The target was a DnaB helicase-like protein from Murinocardiopsis flavida, possibly a single domain of it.

Target sequence: MAPLVVSLESVPAITDPEEAIRSPELAVLSARAHGEENGVVYALYAALMHLDKETGTLYTDYALATLLEPARKQLEDMLATGTYEFQSDFFKRQIAEEVTKGQAESVLLVLDSRGIEVSEEVRERILACTDRDEAEKWIKRAATAQSADELFD

Starting nanobody, numbered sequentially along the chain: QVQLQESGGGLVQAGGSLRLSCAASGRTDSLKATGWFRQAPGKEREFVAAVLSRSGSTYYADSVKGRFTISRDNAKNTVFLQMNSLKPEDTAVYYCAGADNLNGVINPDMYDYWGKGTQVTVSS

Predicted starting complex, target first:
Amino acid sequence: MAPLVVSLESVPAITDPEEAIRSPELAVLSARAHGEENGVVYALYAALMHLDKETGTLYTDYALATLLEPARKQLEDMLATGTYEFQSDFFKRQIAEEVTKGQAESVLLVLDSRGIEVSEEVRERILACTDRDEAEKWIKRAATAQSADELFD
Amino acid sequence: QVQLQESGGGLVQAGGSLRLSCAASGRTDSLKATGWFRQAPGKEREFVAAVLSRSGSTYYADSVKGRFTISRDNAKNTVFLQMNSLKPEDTAVYYCAGADNLNGVINPDMYDYWGKGTQVTVSS
């Protein structure tokens, strides 16, 4: 029987605070493997804050000894300051990115439902959008466009 | 247990400087953070500065950034607060505090050990 080997590459990125709370050990490994991915360090922080003081101190010490930079410093700063302002700015940015992604995906869904063909180049352009106002404009146009090119006029 | 003793307070004119010291004794190996707080009459105790034992990272209240510097001498188990460009608004009792964890070092409720405080008075 071969031993079961779990590598860091196989550890999922945990960005959901509820998932991190259910398995704080896995949240530390997730942050070790994926600490630069949006939401991963915040999910770990939320899990640490959910634990009682004794357990939270133990897992915090473990996390700070295990994480790589810049994730270790991010976690240290979140723990030290605990300020809503730091968390709010980070959280606002992450939410805004998710909203824009959802809007871009909605554009593609609308075009597909209407039977309008979208080239790979146009698909990539739509999905790469980071401007919420432009993505909203494209959604409105997708409802009446006769071709994908009409989104960009 | 950890005992904390502040020193270095006094009367100084606006624009002057003071250096506060916090000497720690007892089981000082347990300390994860050391911080300075201050309390003016009729106000709540407020965060001033903190230093983390392991990393040496420092944190400051916005009202003192650029004027105050927290530092640590591990050999003497002493933390210092260098206060420059003092203003009458800095008048308060200054407390040294120590924590066994890193959770919320700007929150006084998260500190386990407290000194008796030292008075700083800045005259106009």
């Amino acid at each position: 029987m071969a031993p079961l080997v779990v590598s860091l590459e196989s550890v999922p990125a945990i960005t959901d605070p509820e998932e991190a709370i259910r398995s704080p050990e896995l949240a530390v490994l997730s942050a070790r493997a994926h600490g630069e991915e949006n939401g991963v360090v915040y999910a770990l922080y939320a899990a640490l804050m959910h634990l009682d003081k004794e357990t939270g101190t133990l897992y915090t010490d473990y996390a700070l000894a295990t994480l790589l930079e810049p994730a270790r410093k991010q976690l240290e700063d979140m723990l030290a300051t605990g300020t809503y302002e730091f968390q709010s700015d980070f959280f606002k940015r992450q939410i805004a990115e998710e909203v824009t992604k959802g809007q871009a995906e909605s554009v593609l869904l609308v075009l597909d439902s209407r039977g309008i063909e979208v080239s790979e180049e146009v698909r990539e352009r739509i999905l790469a959008c980071t401007d919420r106002d432009e993505a909203e404009k494209w959604i409105k146009r997708a409802a009446t466009a006769q071709s994908a090119d009409e989104l960009f006029d | 247990q950890v005992q904390l003793q502040e020193s270095g307070g006094g009367l100084v004119q606006a624009g002057g400087s003071l250096r506060l010291s916090c000497a720690a004794s007892g089981r000082t190996d347990s300390l994860k953070a050391t911080g300075w707080f201050r309390q003016a009459p009729g106000k709540e105790r407020e965060f001033v500065a903190a230093v983390l034992s392991r990393s040496g990272s420092t944190y400051y209240a916005d009202s003192v950034k650029g004027r105050f510097t927290i530092s640590r001498d591990n050999a003497k188990n002493t933390v210092f607060l260098q206060m420059n460009s003092l203003k009458p608004e800095d008048t308060a009792v200054y407390y040294c505090a120590g924590a066994d964890n890193l959770n919320g070092v700007i929150n006084p409720d998260m500190y386990d050990y407290w000194g008796k405080g030292t008075q700083v008075t800045v005259s106009s």

Every structure and outcome here was computed, and no affinity was measured.

The first variant, Y59L, changed a CDR2 tyrosine that hydrogen-bonded to the target's Asp77 and lay against Asp77, Ala80 and Thr81. Against the starting design, it likely lost on binding. The variant could not be placed reliably on the target. Leucine has neither a hydroxyl nor a broad ring, and either loss may have mattered.

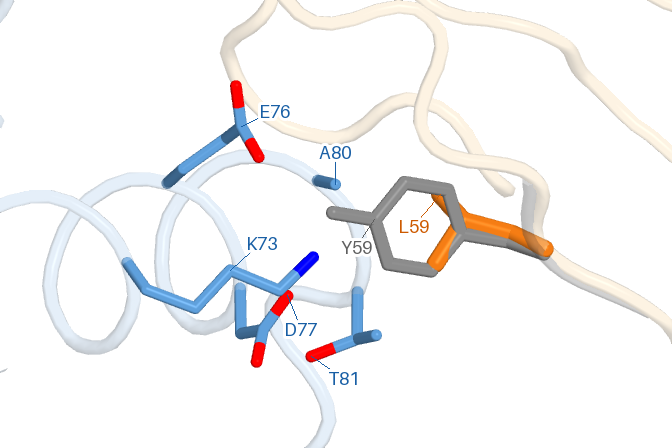
Y59L overlaid on the starting pose near target Asp77, Ala80 and Thr81, with the old side chain gray, the new one orange and target residues blue. Dashes in these pictures mark polar contacts in a single prediction; only those that persist from model to model count as bonds in the text.

K32V+S55G replaced the binder's Lys32, which formed a salt bridge with target Asp61, and Ser55, which hydrogen-bonded to target Glu76. The interface was predicted to bind worse, and no dependable pose emerged. Neither new side chain could supply the old polar interaction, but the cost could not be divided between the swaps.

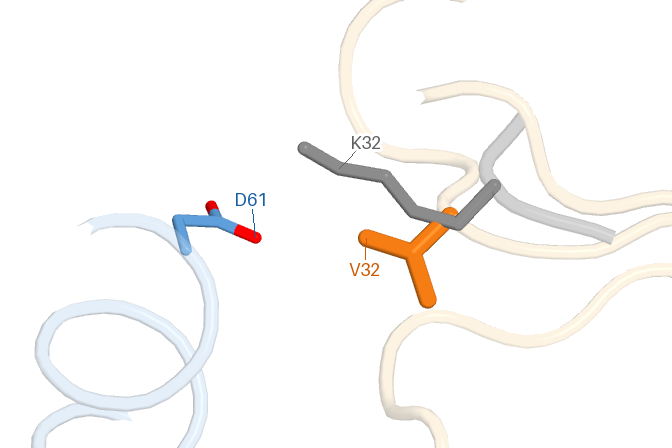
K32V beside target Asp61.

L52K put a lysine in place of the CDR2 leucine resting against target Glu76. The predicted strength of binding shrank, and the binding geometry became uncertain. A positive charge beside a glutamate looks attractive on paper, but this position may have depended more on leucine's compact, nonpolar shape.

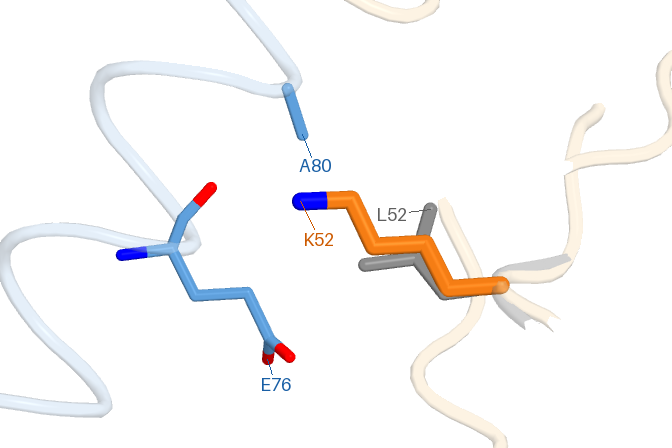
L52K overlaid on the starting pose near target Glu76 and Ala80.

L102Y+N103F changed neighbors in CDR3. Leu102 only grazed the target's Leu64, Leu79 and Ala80, while Asn103 leaned on Met49. Compared with the starting design, the pair produced tighter predicted binding and became the incumbent, the design to beat.

Tyr102 lay against target Thr57, Thr60, Asp61 and Leu64 and hydrogen-bonded to Asp61. Phe103 kept Met49 and reached Lys53, Gly56, Thr57, Leu79 and Tyr84. The binder's Asn101 also met Lys53, and its Met110 met Tyr84. The rings probably covered helical surface that the smaller residues had left open, though this variant could not apportion the credit.

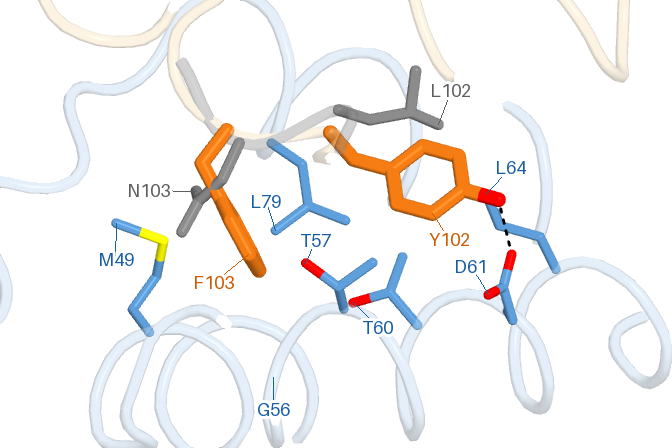
L102Y+N103F among target Met49, Gly56, Thr57, Thr60, Asp61, Leu64 and Leu79.

G104N added a side chain to the CDR3 glycine whose backbone hydrogen-bonded to that of target Leu79. In the model, the change seemed to hurt badly. The backbone bond survived, but binder Tyr102 lost target Thr57 and binder Phe103 lost target Tyr84. Glycine fits tight spaces and allows unusual backbone angles, so asparagine may have disturbed the loop that positioned the rings.

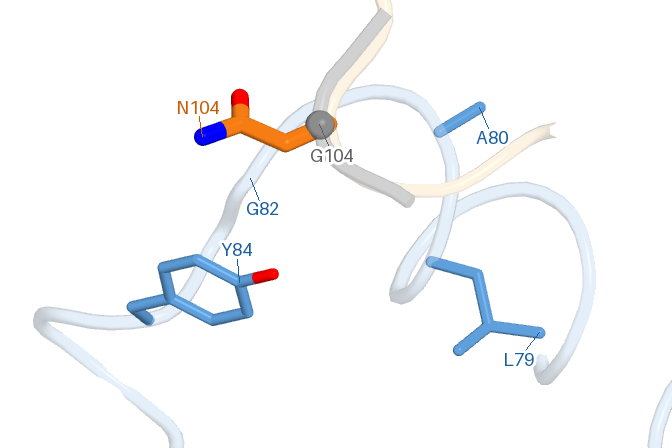
G104N near target Leu79, Ala80, Gly82 and Tyr84.

Y102L+F103I made both rings aliphatic. Tyr102 had covered the target helix from Thr57 to Leu64, and Phe103 a patch including Met49 and Leu79. Against the incumbent, the pair likely lost on binding. Leu102 touched only Leu79, Ile103 touched only Met49, and binder Asn101 lost target Lys53. Hydrophobicity alone apparently could not replace the rings' reach and the tyrosine's hydrogen bond.

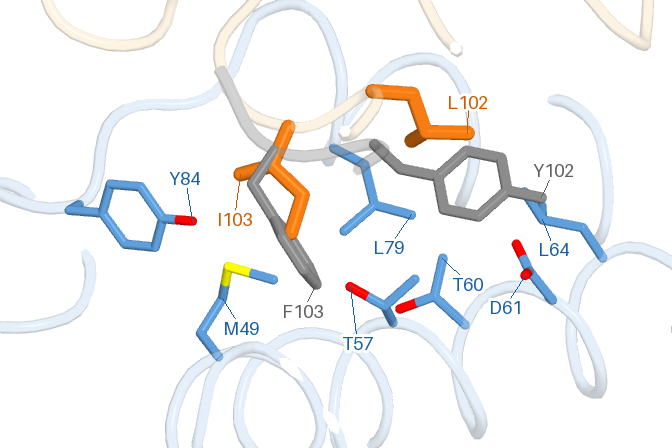
Y102L+F103I near target Met49, Thr57, Asp61, Leu64 and Leu79.

S57T added a methyl group to a CDR2 serine that hydrogen-bonded to target Lys73 and Glu76. The interface was predicted to bind about the same, so the incumbent stayed. Threonine kept the bond to Glu76 but not the one to Lys73, suggesting that the latter was dispensable.

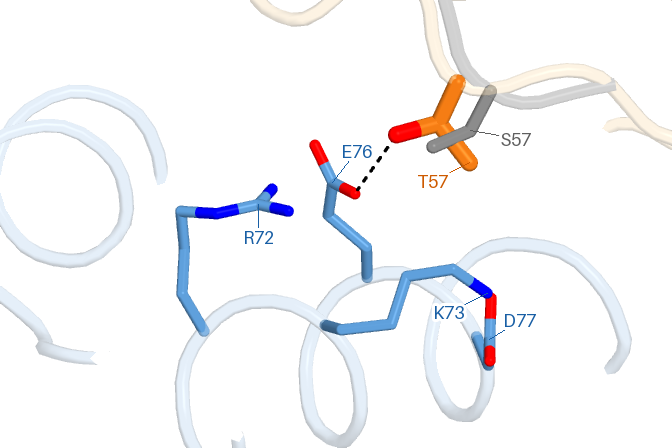
S57T near target Arg72, Lys73, Glu76 and Asp77.

Y59K+M110I replaced the binder tyrosine that met target Asp77, Ala80 and Thr81, along with the methionine touching target Tyr84. The predicted strength of binding shrank sharply, and the model found no convincing placement. Losing the tyrosine was a plausible cause, given Y59L, although M110I was never tested alone.

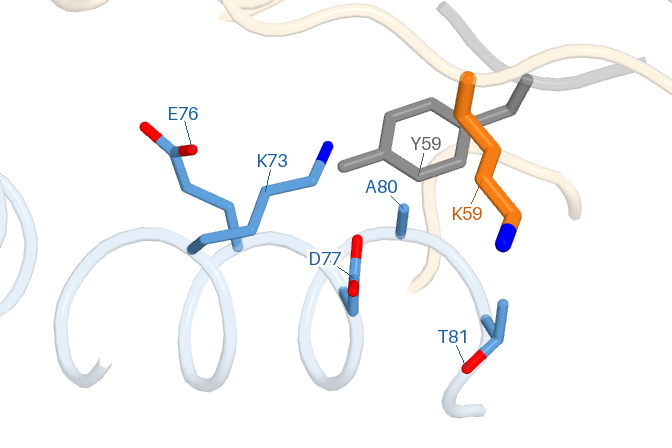
Y59K near target Glu76, Asp77, Ala80 and Thr81.

D112Q neutralized the CDR3 aspartate that formed a salt bridge with target Lys53. Compared with the incumbent, it produced looser predicted binding. Glutamine scarcely reached the lysine, and binder Tyr102 lost contact with target Thr57. The negative charge probably helped hold this side of the loop in place.

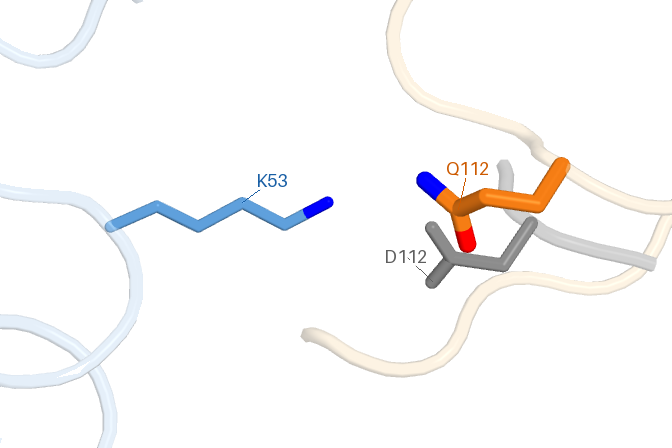
D112Q beside target Lys53.

L52K was then tried in the design carrying Tyr102 and Phe103, where Leu52 still rested against target Glu76. The change seemed to hurt predicted binding severely. Again there was no trustworthy pose, so the improved CDR3 apparently could not compensate for lysine here.

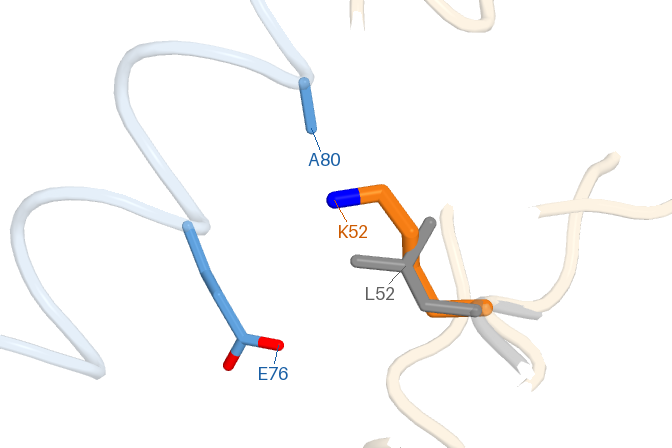
L52K near target Glu76 and Ala80.

L52H offered a polar ring in place of the same leucine against target Glu76. Against the incumbent, it likely lost on binding. Histidine kept the contact and even added a hydrogen bond to Glu76, so the contacts did not explain the loss. A preference for leucine's shape and nonpolar character would fit both this result and those with lysine.

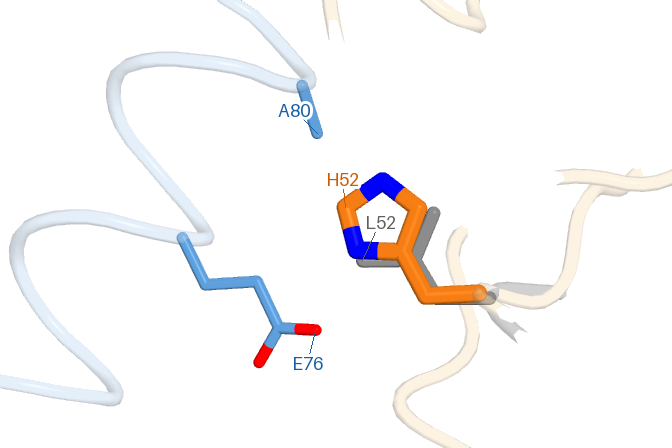
L52H near target Glu76 and Ala80.

K32R exchanged one positive residue for another at the CDR1 position that paired with target Asp61. The interface was predicted to bind far better, and this variant became the incumbent, carrying Arg32, Tyr102 and Phe103. Arginine preserved the salt bridge and also settled against target Thr57. Its broad, flat guanidinium group probably allowed it to engage the carboxylate while covering nearby surface.

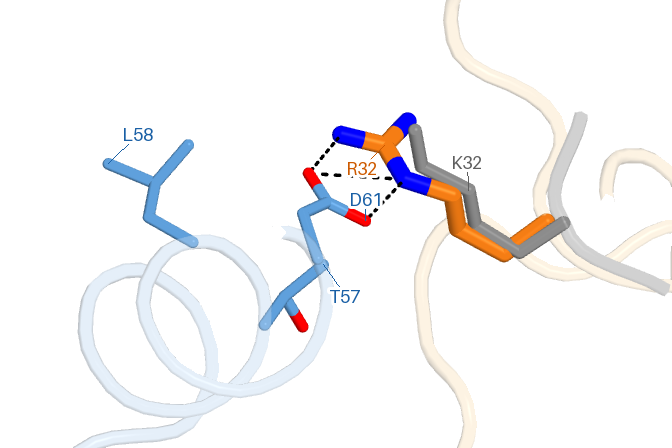
K32R near target Thr57, Leu58 and Asp61.

F103I, on its own, replaced the ring that now touched target Met49, Lys53, Gly56, Thr57 and Leu79. The predicted strength of binding shrank. Isoleucine retained only Met49, and binder Tyr102 lost target Thr57. This isolated the value of Phe103, which probably spanned a patch too wide for a short, branched side chain.

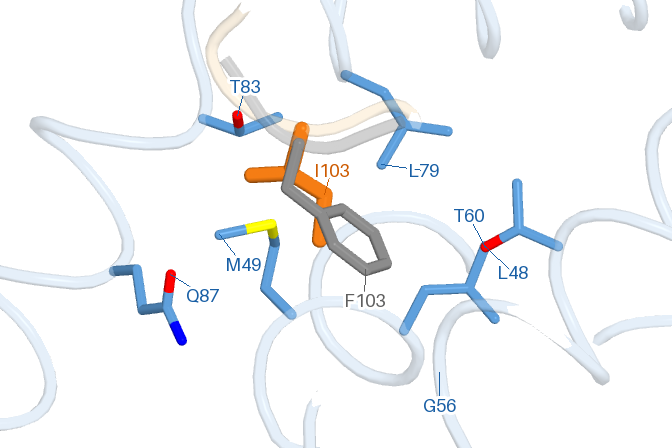
F103I near target Leu48, Met49, Gly56, Thr60 and Leu79.

D109E lengthened a CDR3 aspartate that had no lasting contact with the target. It produced roughly equivalent predicted binding and was not kept. Glutamate found no steady partner either. The salt bridge between binder Asp112 and target Lys53 disappeared without an evident penalty, a caution against attributing the D112Q result entirely to that bridge.

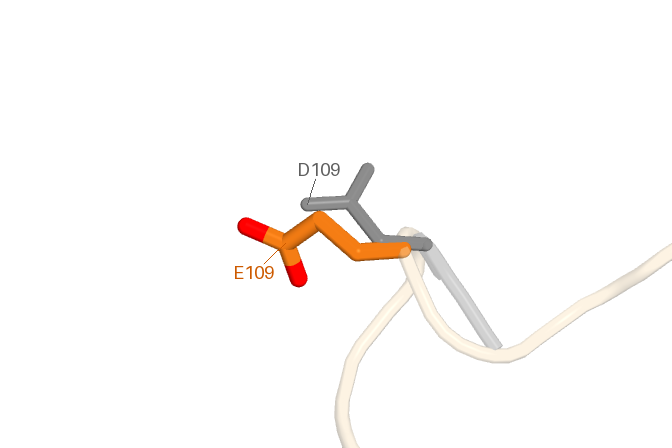
D109E, with no target residue close enough to be drawn.

S57T+G104N combined swaps at the binder's Ser57, now hydrogen-bonded only to target Glu76, and Gly104, bonded through its backbone to target Leu79. The change seemed to hurt greatly in the model. Thr57 of the binder kept its bond and nestled against Glu76, while Asn104 made backbone bonds to Leu79 and Ala80. However, the binder's Tyr59, Phe103 and Ile106 lost packing against the target's Asp77, Thr57 and Thr81, respectively. The earlier single swaps pointed to G104N as the likelier cause.

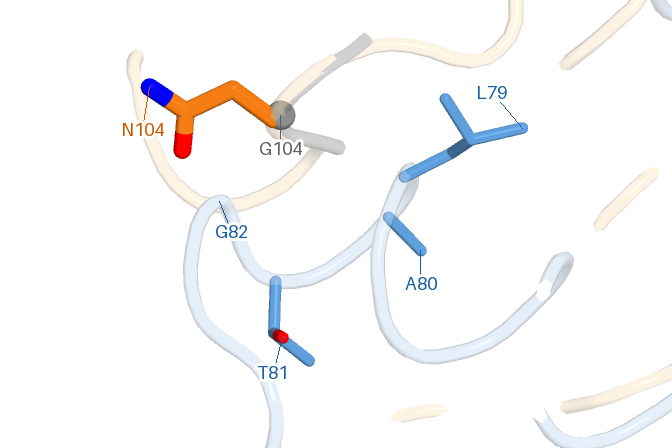
G104N near target Leu79, Ala80, Thr81 and Gly82.

L52F+Y102H enlarged the leucine against target Glu76 and shortened the tyrosine that touched target Thr57, Thr60, Asp61 and Leu64. Against the incumbent, the pair likely lost on binding by a wide margin. Phe52 kept Glu76 and added Ala80. His102 kept the hydrogen bond to Asp61 but lost Thr57, while binder Phe103 lost target Lys53 and Thr57. Crowding at position 52 or poorer coverage at 102 could have been responsible, and the variant did not separate them.

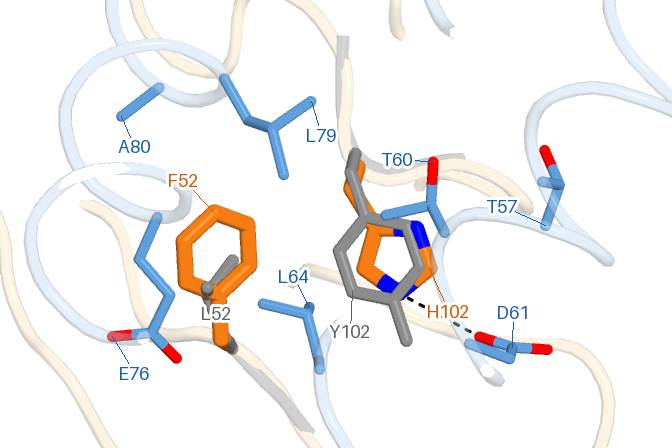
L52F+Y102H near target Thr57, Thr60, Asp61, Leu64, Glu76 and Ala80.

N101S shortened the CDR3 asparagine lying against target Lys53. The interface was predicted to bind much as before, and the incumbent stayed. Serine still touched Lys53, so either small polar residue seemed adequate. Binder Phe103 lost target Lys53 and Thr57 here too, which suggested that those losses alone did not explain the previous result.

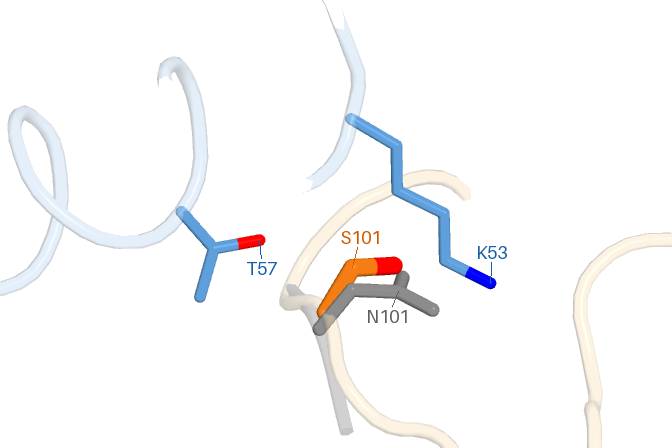
N101S near target Lys53 and Thr57.

The best design overall carried K32R+L102Y+N103F. It was predicted to bind far better than the start, with moderate confidence in the modelled interface.

Final sequence: QVQLQESGGGLVQAGGSLRLSCAASGRTDSLRATGWFRQAPGKEREFVAAVLSRSGSTYYADSVKGRFTISRDNAKNTVFLQMNSLKPEDTAVYYCAGADNYFGVINPDMYDYWGKGTQVTVSS

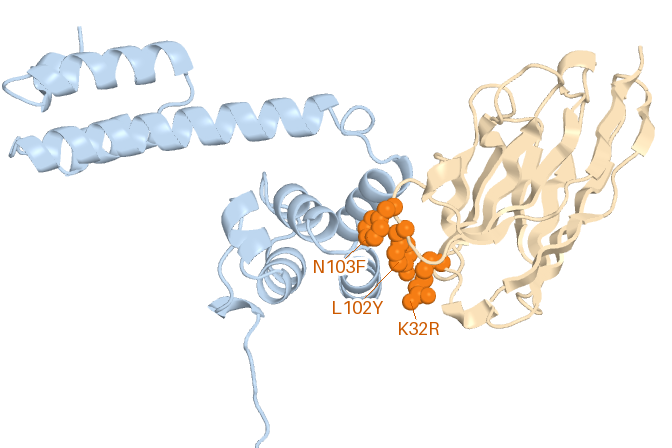
The whole final complex, with the target pale blue, the binder pale orange and side chains that differ from the start as orange spheres.

Taken together, the predictions favored broad side chains against the target's helical surface from Met49 to Leu64. Phenylalanine at binder position 103 bridged from Met49 to Leu79. Tyrosine at 102 lay along the helix and hydrogen-bonded to Asp61, although its contribution was never isolated. Arginine was preferred to lysine at 32, where it engaged Asp61 and Thr57. The binder's Arg54 also paired with Asp61 in the final model but was not varied.

Along the target's stretch from Glu76 to Thr81, the predictions favored keeping what the binder already had: nonpolar Leu52, Tyr59 with its ring and hydroxyl, and Gly104, which joined Val105 in backbone bonding to the target. Aspartate was preferred to glutamine at binder position 112, opposite target Lys53, while positions 57, 101 and 109 tolerated conservative swaps.

The changes to avoid, by these predictions, were lysine or histidine at 52, removal of the ring at 59 or 103, and asparagine at 104. An added hydrogen bond or a promising opposite charge was not enough on its own, and the modelled gains came where larger side chains covered more of the target while preserving the existing salt bridges.